The target is a DUF2059 domain-containing protein from Saezia sanguinis.

Target sequence: MKKWYRWILPLFVALLCLNVQAQTQTQTQTPSDASIRQLLQVSNAQGALANSQDMQKDMLTQLTQQLQVISPQLNNKQRAILDQMVNDLAALIGKYTSWERLEPVMLSIYQQVYTQEEVDALIAFYSSPTGQSVAQKIPQLTSLTTQVMQEQMMEMIPELQRIQSSAMQAMESAQ

Starting binder: MKSAKERFEEFIENSDGLSAKEFIKQGLEYAREYIEESKDSGNAEEIFRVFMKMIVKAALAVAEDLL

Predicted complex (target, then binder):
Amino acid sequence: MKKWYRWILPLFVALLCLNVQAQTQTQTQTPSDASIRQLLQVSNAQGALANSQDMQKDMLTQLTQQLQVISPQLNNKQRAILDQMVNDLAALIGKYTSWERLEPVMLSIYQQVYTQEEVDALIAFYSSPTGQSVAQKIPQLTSLTTQVMQEQMMEMIPELQRIQSSAMQAMESAQ
Amino acid sequence: MKSAKERFEEFIENSDGLSAKEFIKQGLEYAREYIEESKDSGNAEEIFRVFMKMIVKAALAVAEDLL
């Protein structure tokens, strides 16, 4: 089970924020919590999270509904249990991805990565009309990038299976 | 060789790296094959257990896409 990209998502957002910077700093100041919160606000990080959570809950609900449609063998009690389980899983995910839990982590990451001057410049950029347009396109860019990476992974899986099958056949022949 | 149930369970276990969208899309294709092969068997308890596994795995994929 690959979990490495869940640690990359906050860093990917930070990396996108870096795309507009080419400045050298002569003094380093750790960004204040307030300035990082302002940056997160003008880039709409909280709203983007809430939208993603709604979309993910809808996917789980749709999955359960389709499984129930194709499975006449399930009785109404079993269907109700699956519905309740989806609600519970969605609530659990919402708990662990809440803004209240993620914001302190993002503050810490930004304080490790950026100076105050860089945060101020990002705030100025994202507050501008061009910056707002860029911020609104970040979800599309992320989705397209993720889709390409998933296509690469999907192409790789059959090759992994062929390697496994060849090794299994070689092991059987060596007996 | 492998039954549709075995192929479905194997997919569920070996689908690391898929987005929630792709996992659900492909998983539903395996589920339809499983149900088609099982429609005369009537083993609702086993279908229920495999569906729970798929739903839990989908929830993990959803959480990974968020994080």

All structures and binding outcomes here are computed, and none has been measured.

## L66F

Does L66F make the binder bind more tightly or more loosely? More loosely, by prediction. Binder L66, in the C-terminal tail, packs against target S52, Q53, Q56 and T97. The larger, rigid ring may fit poorly there, but the variant has no reliable pose to confirm this.

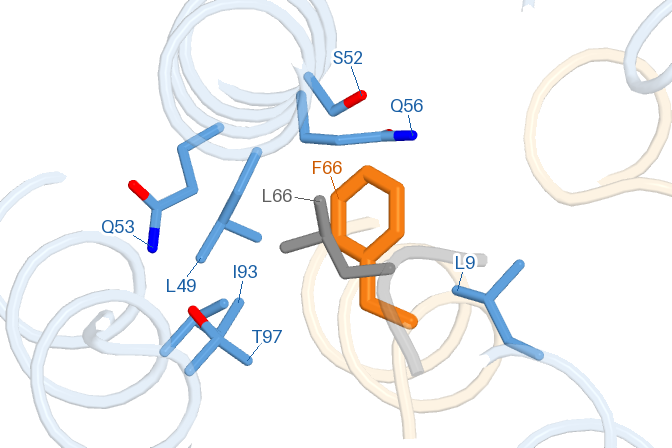
L66F overlaid on the template's pose near target S52, Q53, Q56 and T97, with the old side chain gray, the new one orange and target residues blue. In every panel, a dashed line is a polar contact in that particular model; the discussion ignores those that don't recur across predictions.

## I24T+R32E

Could I24T+R32E give a tighter hold? No, the predicted hold is looser. On binder helix 2, I24 lies against target M59 and L63, while R32 hydrogen-bonds to target Q66 and rests on I70. Threonine offers less nonpolar surface, and glutamate is shorter and oppositely charged. Either could be responsible, and the new contacts are uncertain.

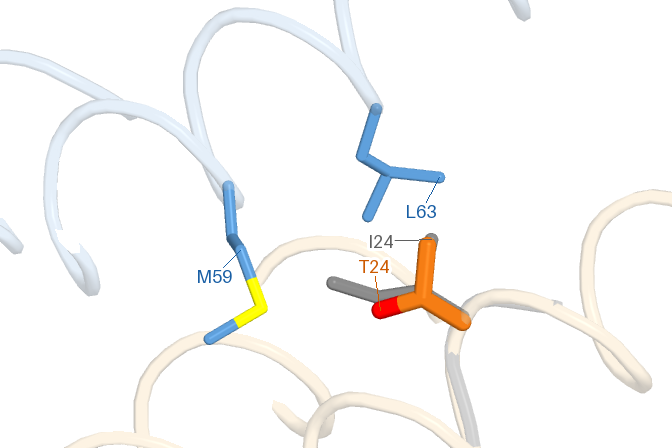
I24T overlaid on the template's pose beside target M59 and L63.

## Q26E

Does Q26E improve binding, or is it a liability? It improves predicted binding and enters the template. Both side chains, on binder helix 2, only graze target M154, and binder S38 loses a backbone hydrogen bond to target Q73. The contacts do not explain the gain.

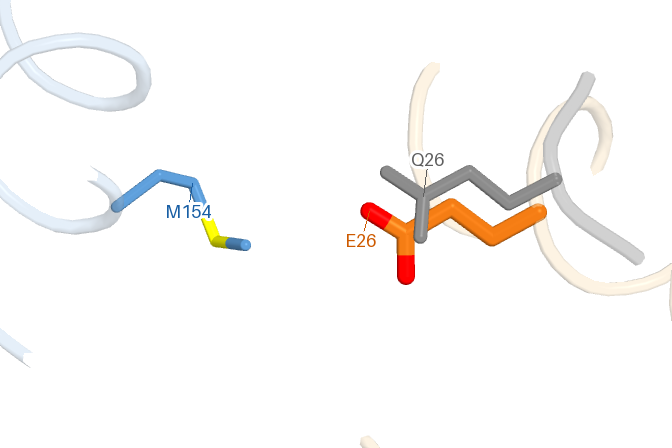
Q26E beside target M154.

## K21E

Does K21E weaken binding? No, it is predicted to strengthen it, and the template keeps it. Binder K21, early in helix 2, merely brushes target M59. Glutamate accepts a hydrogen bond from the amide of target Q150, a plausible source of the gain. Binder I55 also picks up contact with target T64.

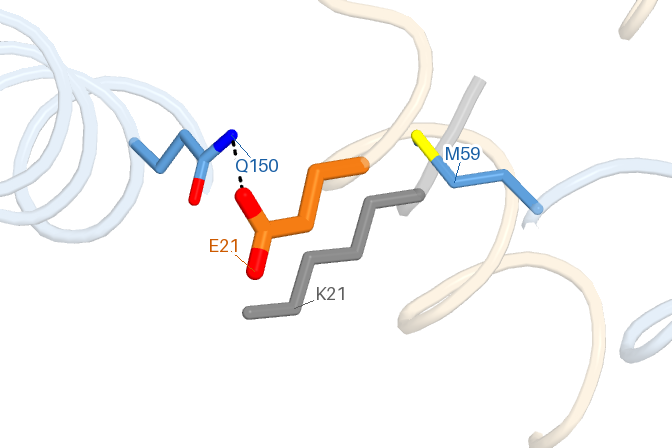
K21E with target M59 and Q150.

## F51V+A63K

Is binding tighter or looser with F51V+A63K? It is predicted to be far looser. On binder helix 3, F51 covers target L67, S71 and L74, and A63 meets target I93. Valine could leave a gap, while lysine brings bulk and charge to a nonpolar contact. Their effects cannot be separated, and no dependable pose emerges.

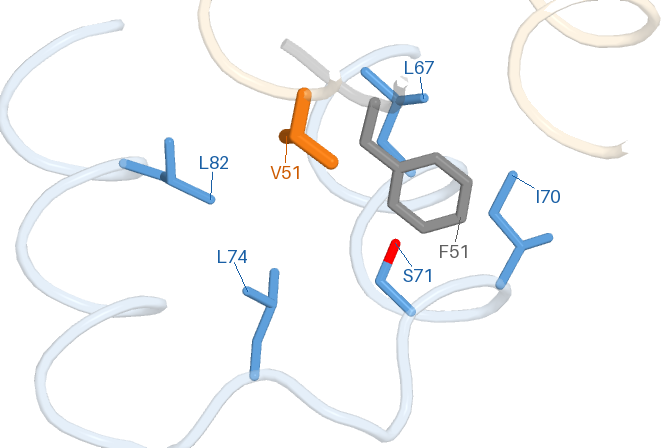
F51V among target L67, S71 and L74.

## A44L

Could A44L tighten the hold? No, the computed hold is much looser. Binder A44, near the start of helix 3, packs against target Q73 in a loop. Leucine keeps that contact, but binder I55 loses target T64. The added bulk may nudge the helix out of position.

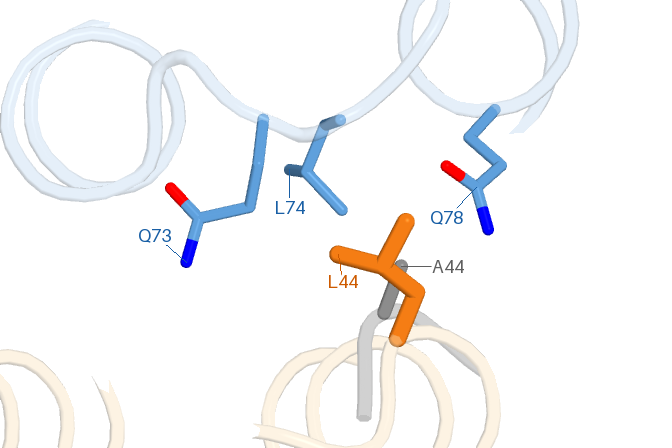
A44L near target Q73, L74 and Q78.

## L67V

Is L67V a help or a liability? It is a large predicted liability. The binder's last residue, L67, lies against target T97. Valine is shorter and branches closer to the backbone, so it may sit differently, but with no trustworthy pose the cause stays unclear.

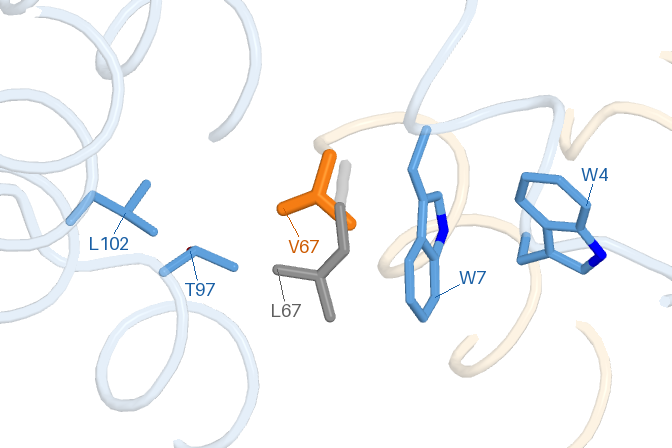
L67V with target W4, W7, T97 and L102.

## E22I+E45I

Does E22I+E45I weaken binding? Yes, according to the prediction. On binder helix 2, E22 touches target Q150, M153 and M154, and isoleucine loses M154. On helix 3, E45 skims target Q78, whereas isoleucine finds no lasting partner. Binder I55 also loses target T64 and L82, and binder L67 loses T97. The pair seems to unsettle packing well beyond either site.

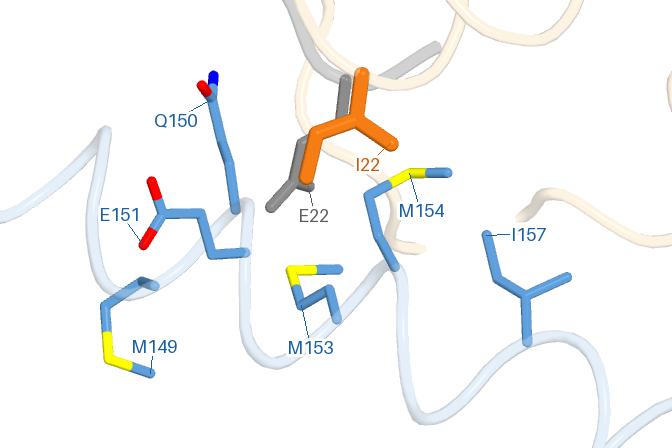
E22I near target Q150, M153 and M154.

## E22R+D65Y

Does E22R+D65Y bind more tightly or more loosely than the template? More tightly in the model, so both substitutions carry forward. Binder R22 keeps only target Q150 of glutamate's partners. At the end of binder helix 3, Y65 trades a faint contact with target Q56 for one with T146. Binder V62 gains target M59, while binder I55 loses L82 and binder L66 loses T97. These mixed changes give no clear explanation, and neither substitution can take the credit alone.

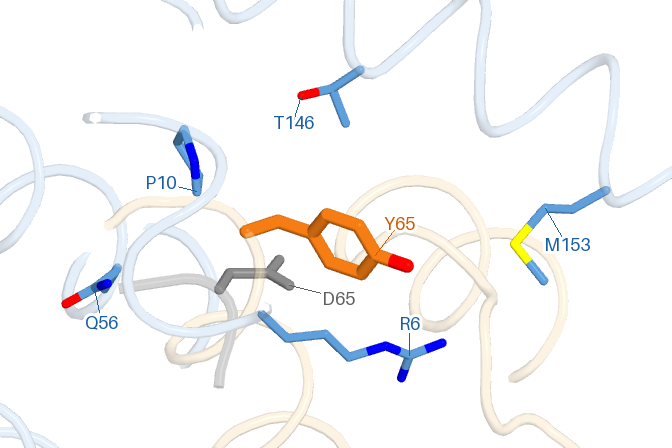
D65Y with target Q56 and T146.

## L18I+E21R

Could L18I+E21R give a firmer hold? No, a far looser one is expected. Binder L18, in the loop before helix 2, has no stable target contact, while binder E21 now rests on target M59. The variant's pose is uncertain. Restoring a positive charge at 21 may undo the benefit of K21E, though L18I could also contribute.

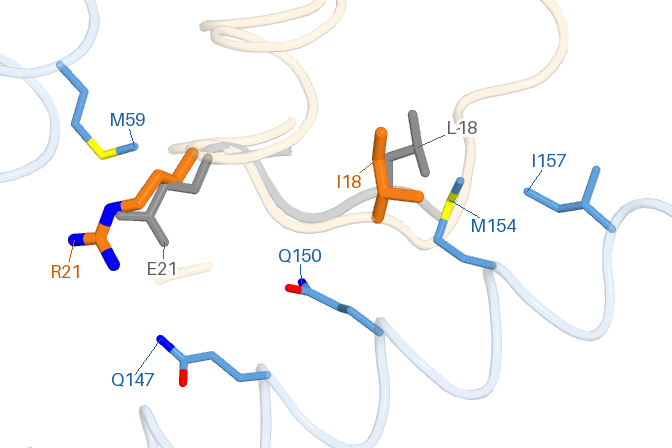
L18I+E21R near target M59, Q150 and M154.

## K25R

Does K25R help binding or hinder it? Neither; it is predicted to be neutral and is not kept. Binder K25, on helix 2, has no steady partner, and arginine just reaches target M154. Keeping the same charge at the interface's edge apparently changes little.

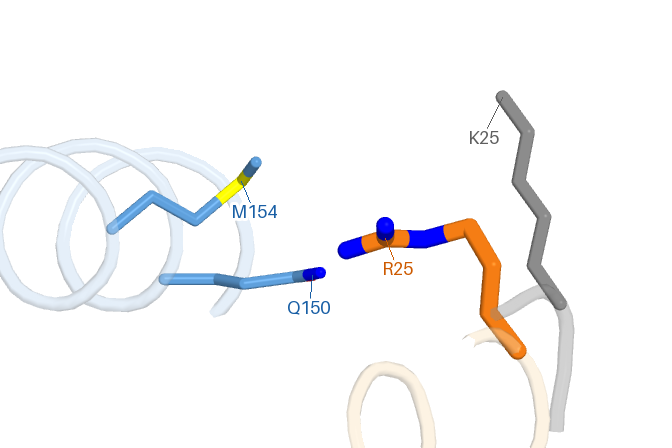
K25R near target Q150 and M154.

## L67S

Does L67S weaken binding? No, predicted binding looks about the same, and the template stays unchanged. Binder L67 now only brushes target L49, and serine makes no consistent contact. A large nonpolar side chain seems dispensable here. Valine fared much worse, but on an earlier template, so lost bulk alone is a doubtful explanation for that result.

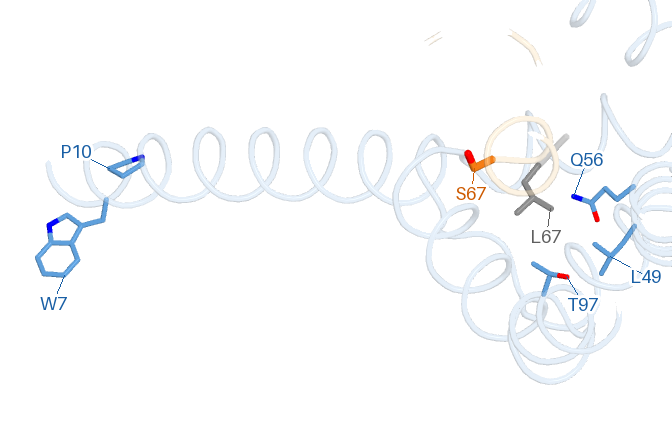
L67S with target W7, L49 and T97.

## E21K+L66F

Is binding tighter or looser with E21K+L66F? Much looser, by prediction. In the template, binder E21 packs against target M59 and binder L66 against target M55; the variant cannot be placed with confidence. Lysine at 21 and phenylalanine at 66 each fared worse in earlier single comparisons, so both may contribute.

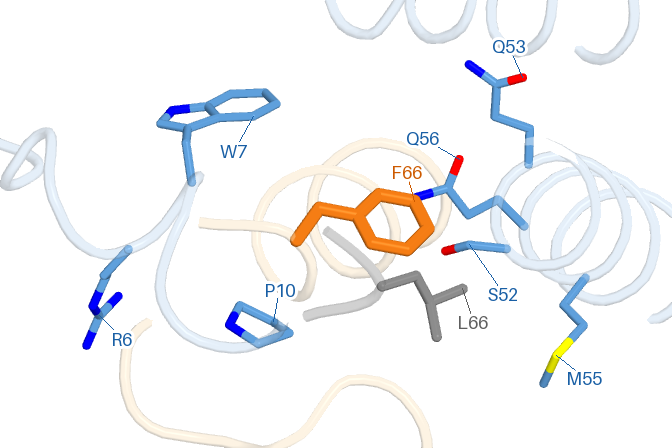
L66F overlaid on the template's pose near target S52, M55 and Q56.

## A44I

Could A44I strengthen the hold? No, the modelled hold is far weaker. Isoleucine keeps alanine's contact with target Q73 and adds L74, yet binder I55 again loses target T64. Together with A44L, this suggests that bulk here disturbs the seating of helix 3, even when it adds local contact.

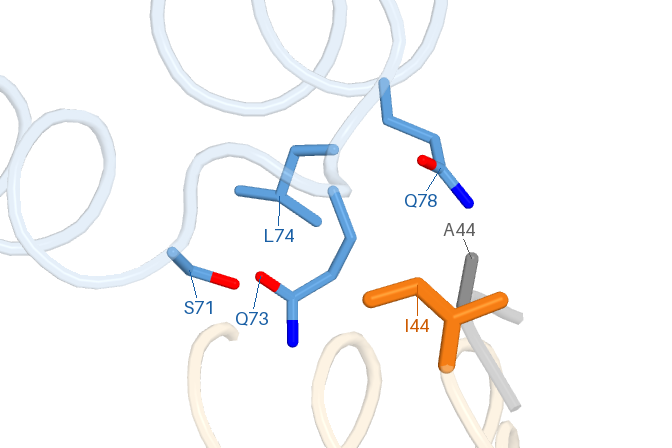
A44I beside target Q73 and L74.

## E45D+E64I

Does E45D+E64I improve binding, or is it a liability? It improves predicted binding, and both helix 3 substitutions are kept. Where binder E45 only skimmed target Q78, the shorter aspartate hydrogen-bonds to it, and binder I47 gains target L74. Position 64 has no steady target contact before or after. The hydrogen bond is a plausible cause, but no variant isolates it.

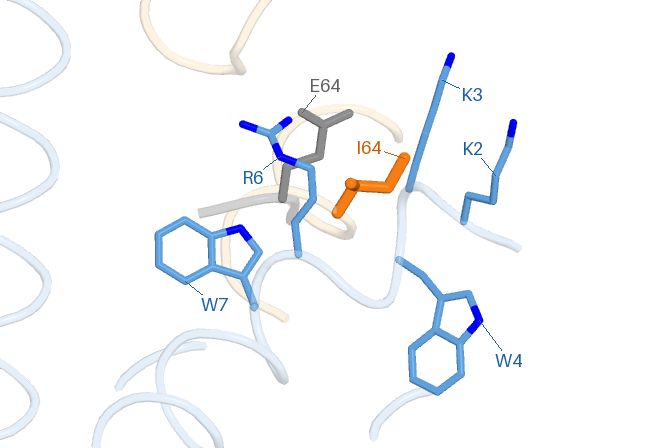
E64I with target K2, K3, W4, R6 and W7.

## What the predictions favor

The best design carries K21E+E22R+Q26E+E45D+E64I+D65Y and is predicted to bind far better than the starting binder, with a confidently modelled interface.

Final binder: MKSAKERFEEFIENSDGLSAERFIKEGLEYAREYIEESKDSGNADEIFRVFMKMIVKAALAVAIYLL

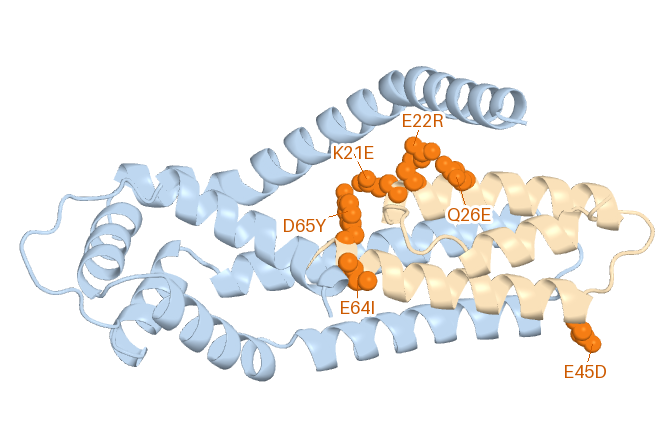
The final complex, with the target pale blue, the binder pale orange and side chains that differ from the start as orange spheres.

The predictions favor a broad nonpolar face on binder helices 2 and 3. Binder I24, L28, I35 and M54 cover target M59, L63, L67 and I70. Binder F48, F51, M52 and I55 reach target L67, L74, I81, L82 and M85, while binder A59, V62 and A63 meet target L60, L89 and I93. Most of these were never varied, so their importance is inferred from the structure.

At the edges, the models favor acidic side chains that accept hydrogen bonds from target glutamines: binder E21 with Q150 and, less certainly, binder D45 with Q78. Binder E26 also helps, for reasons the contacts do not show. Alanine suits binder position 44, and leucine is preferred at 66, while 25 tolerates arginine and 67 serine.

The predictions argue against bulky branched residues at binder position 44, positive charge at 21, phenylalanine at 66 and valine at 67. Shrinking binder I24 or F51, reversing the charge of R32 and placing lysine at 63 also look risky, though these were tried only in pairs.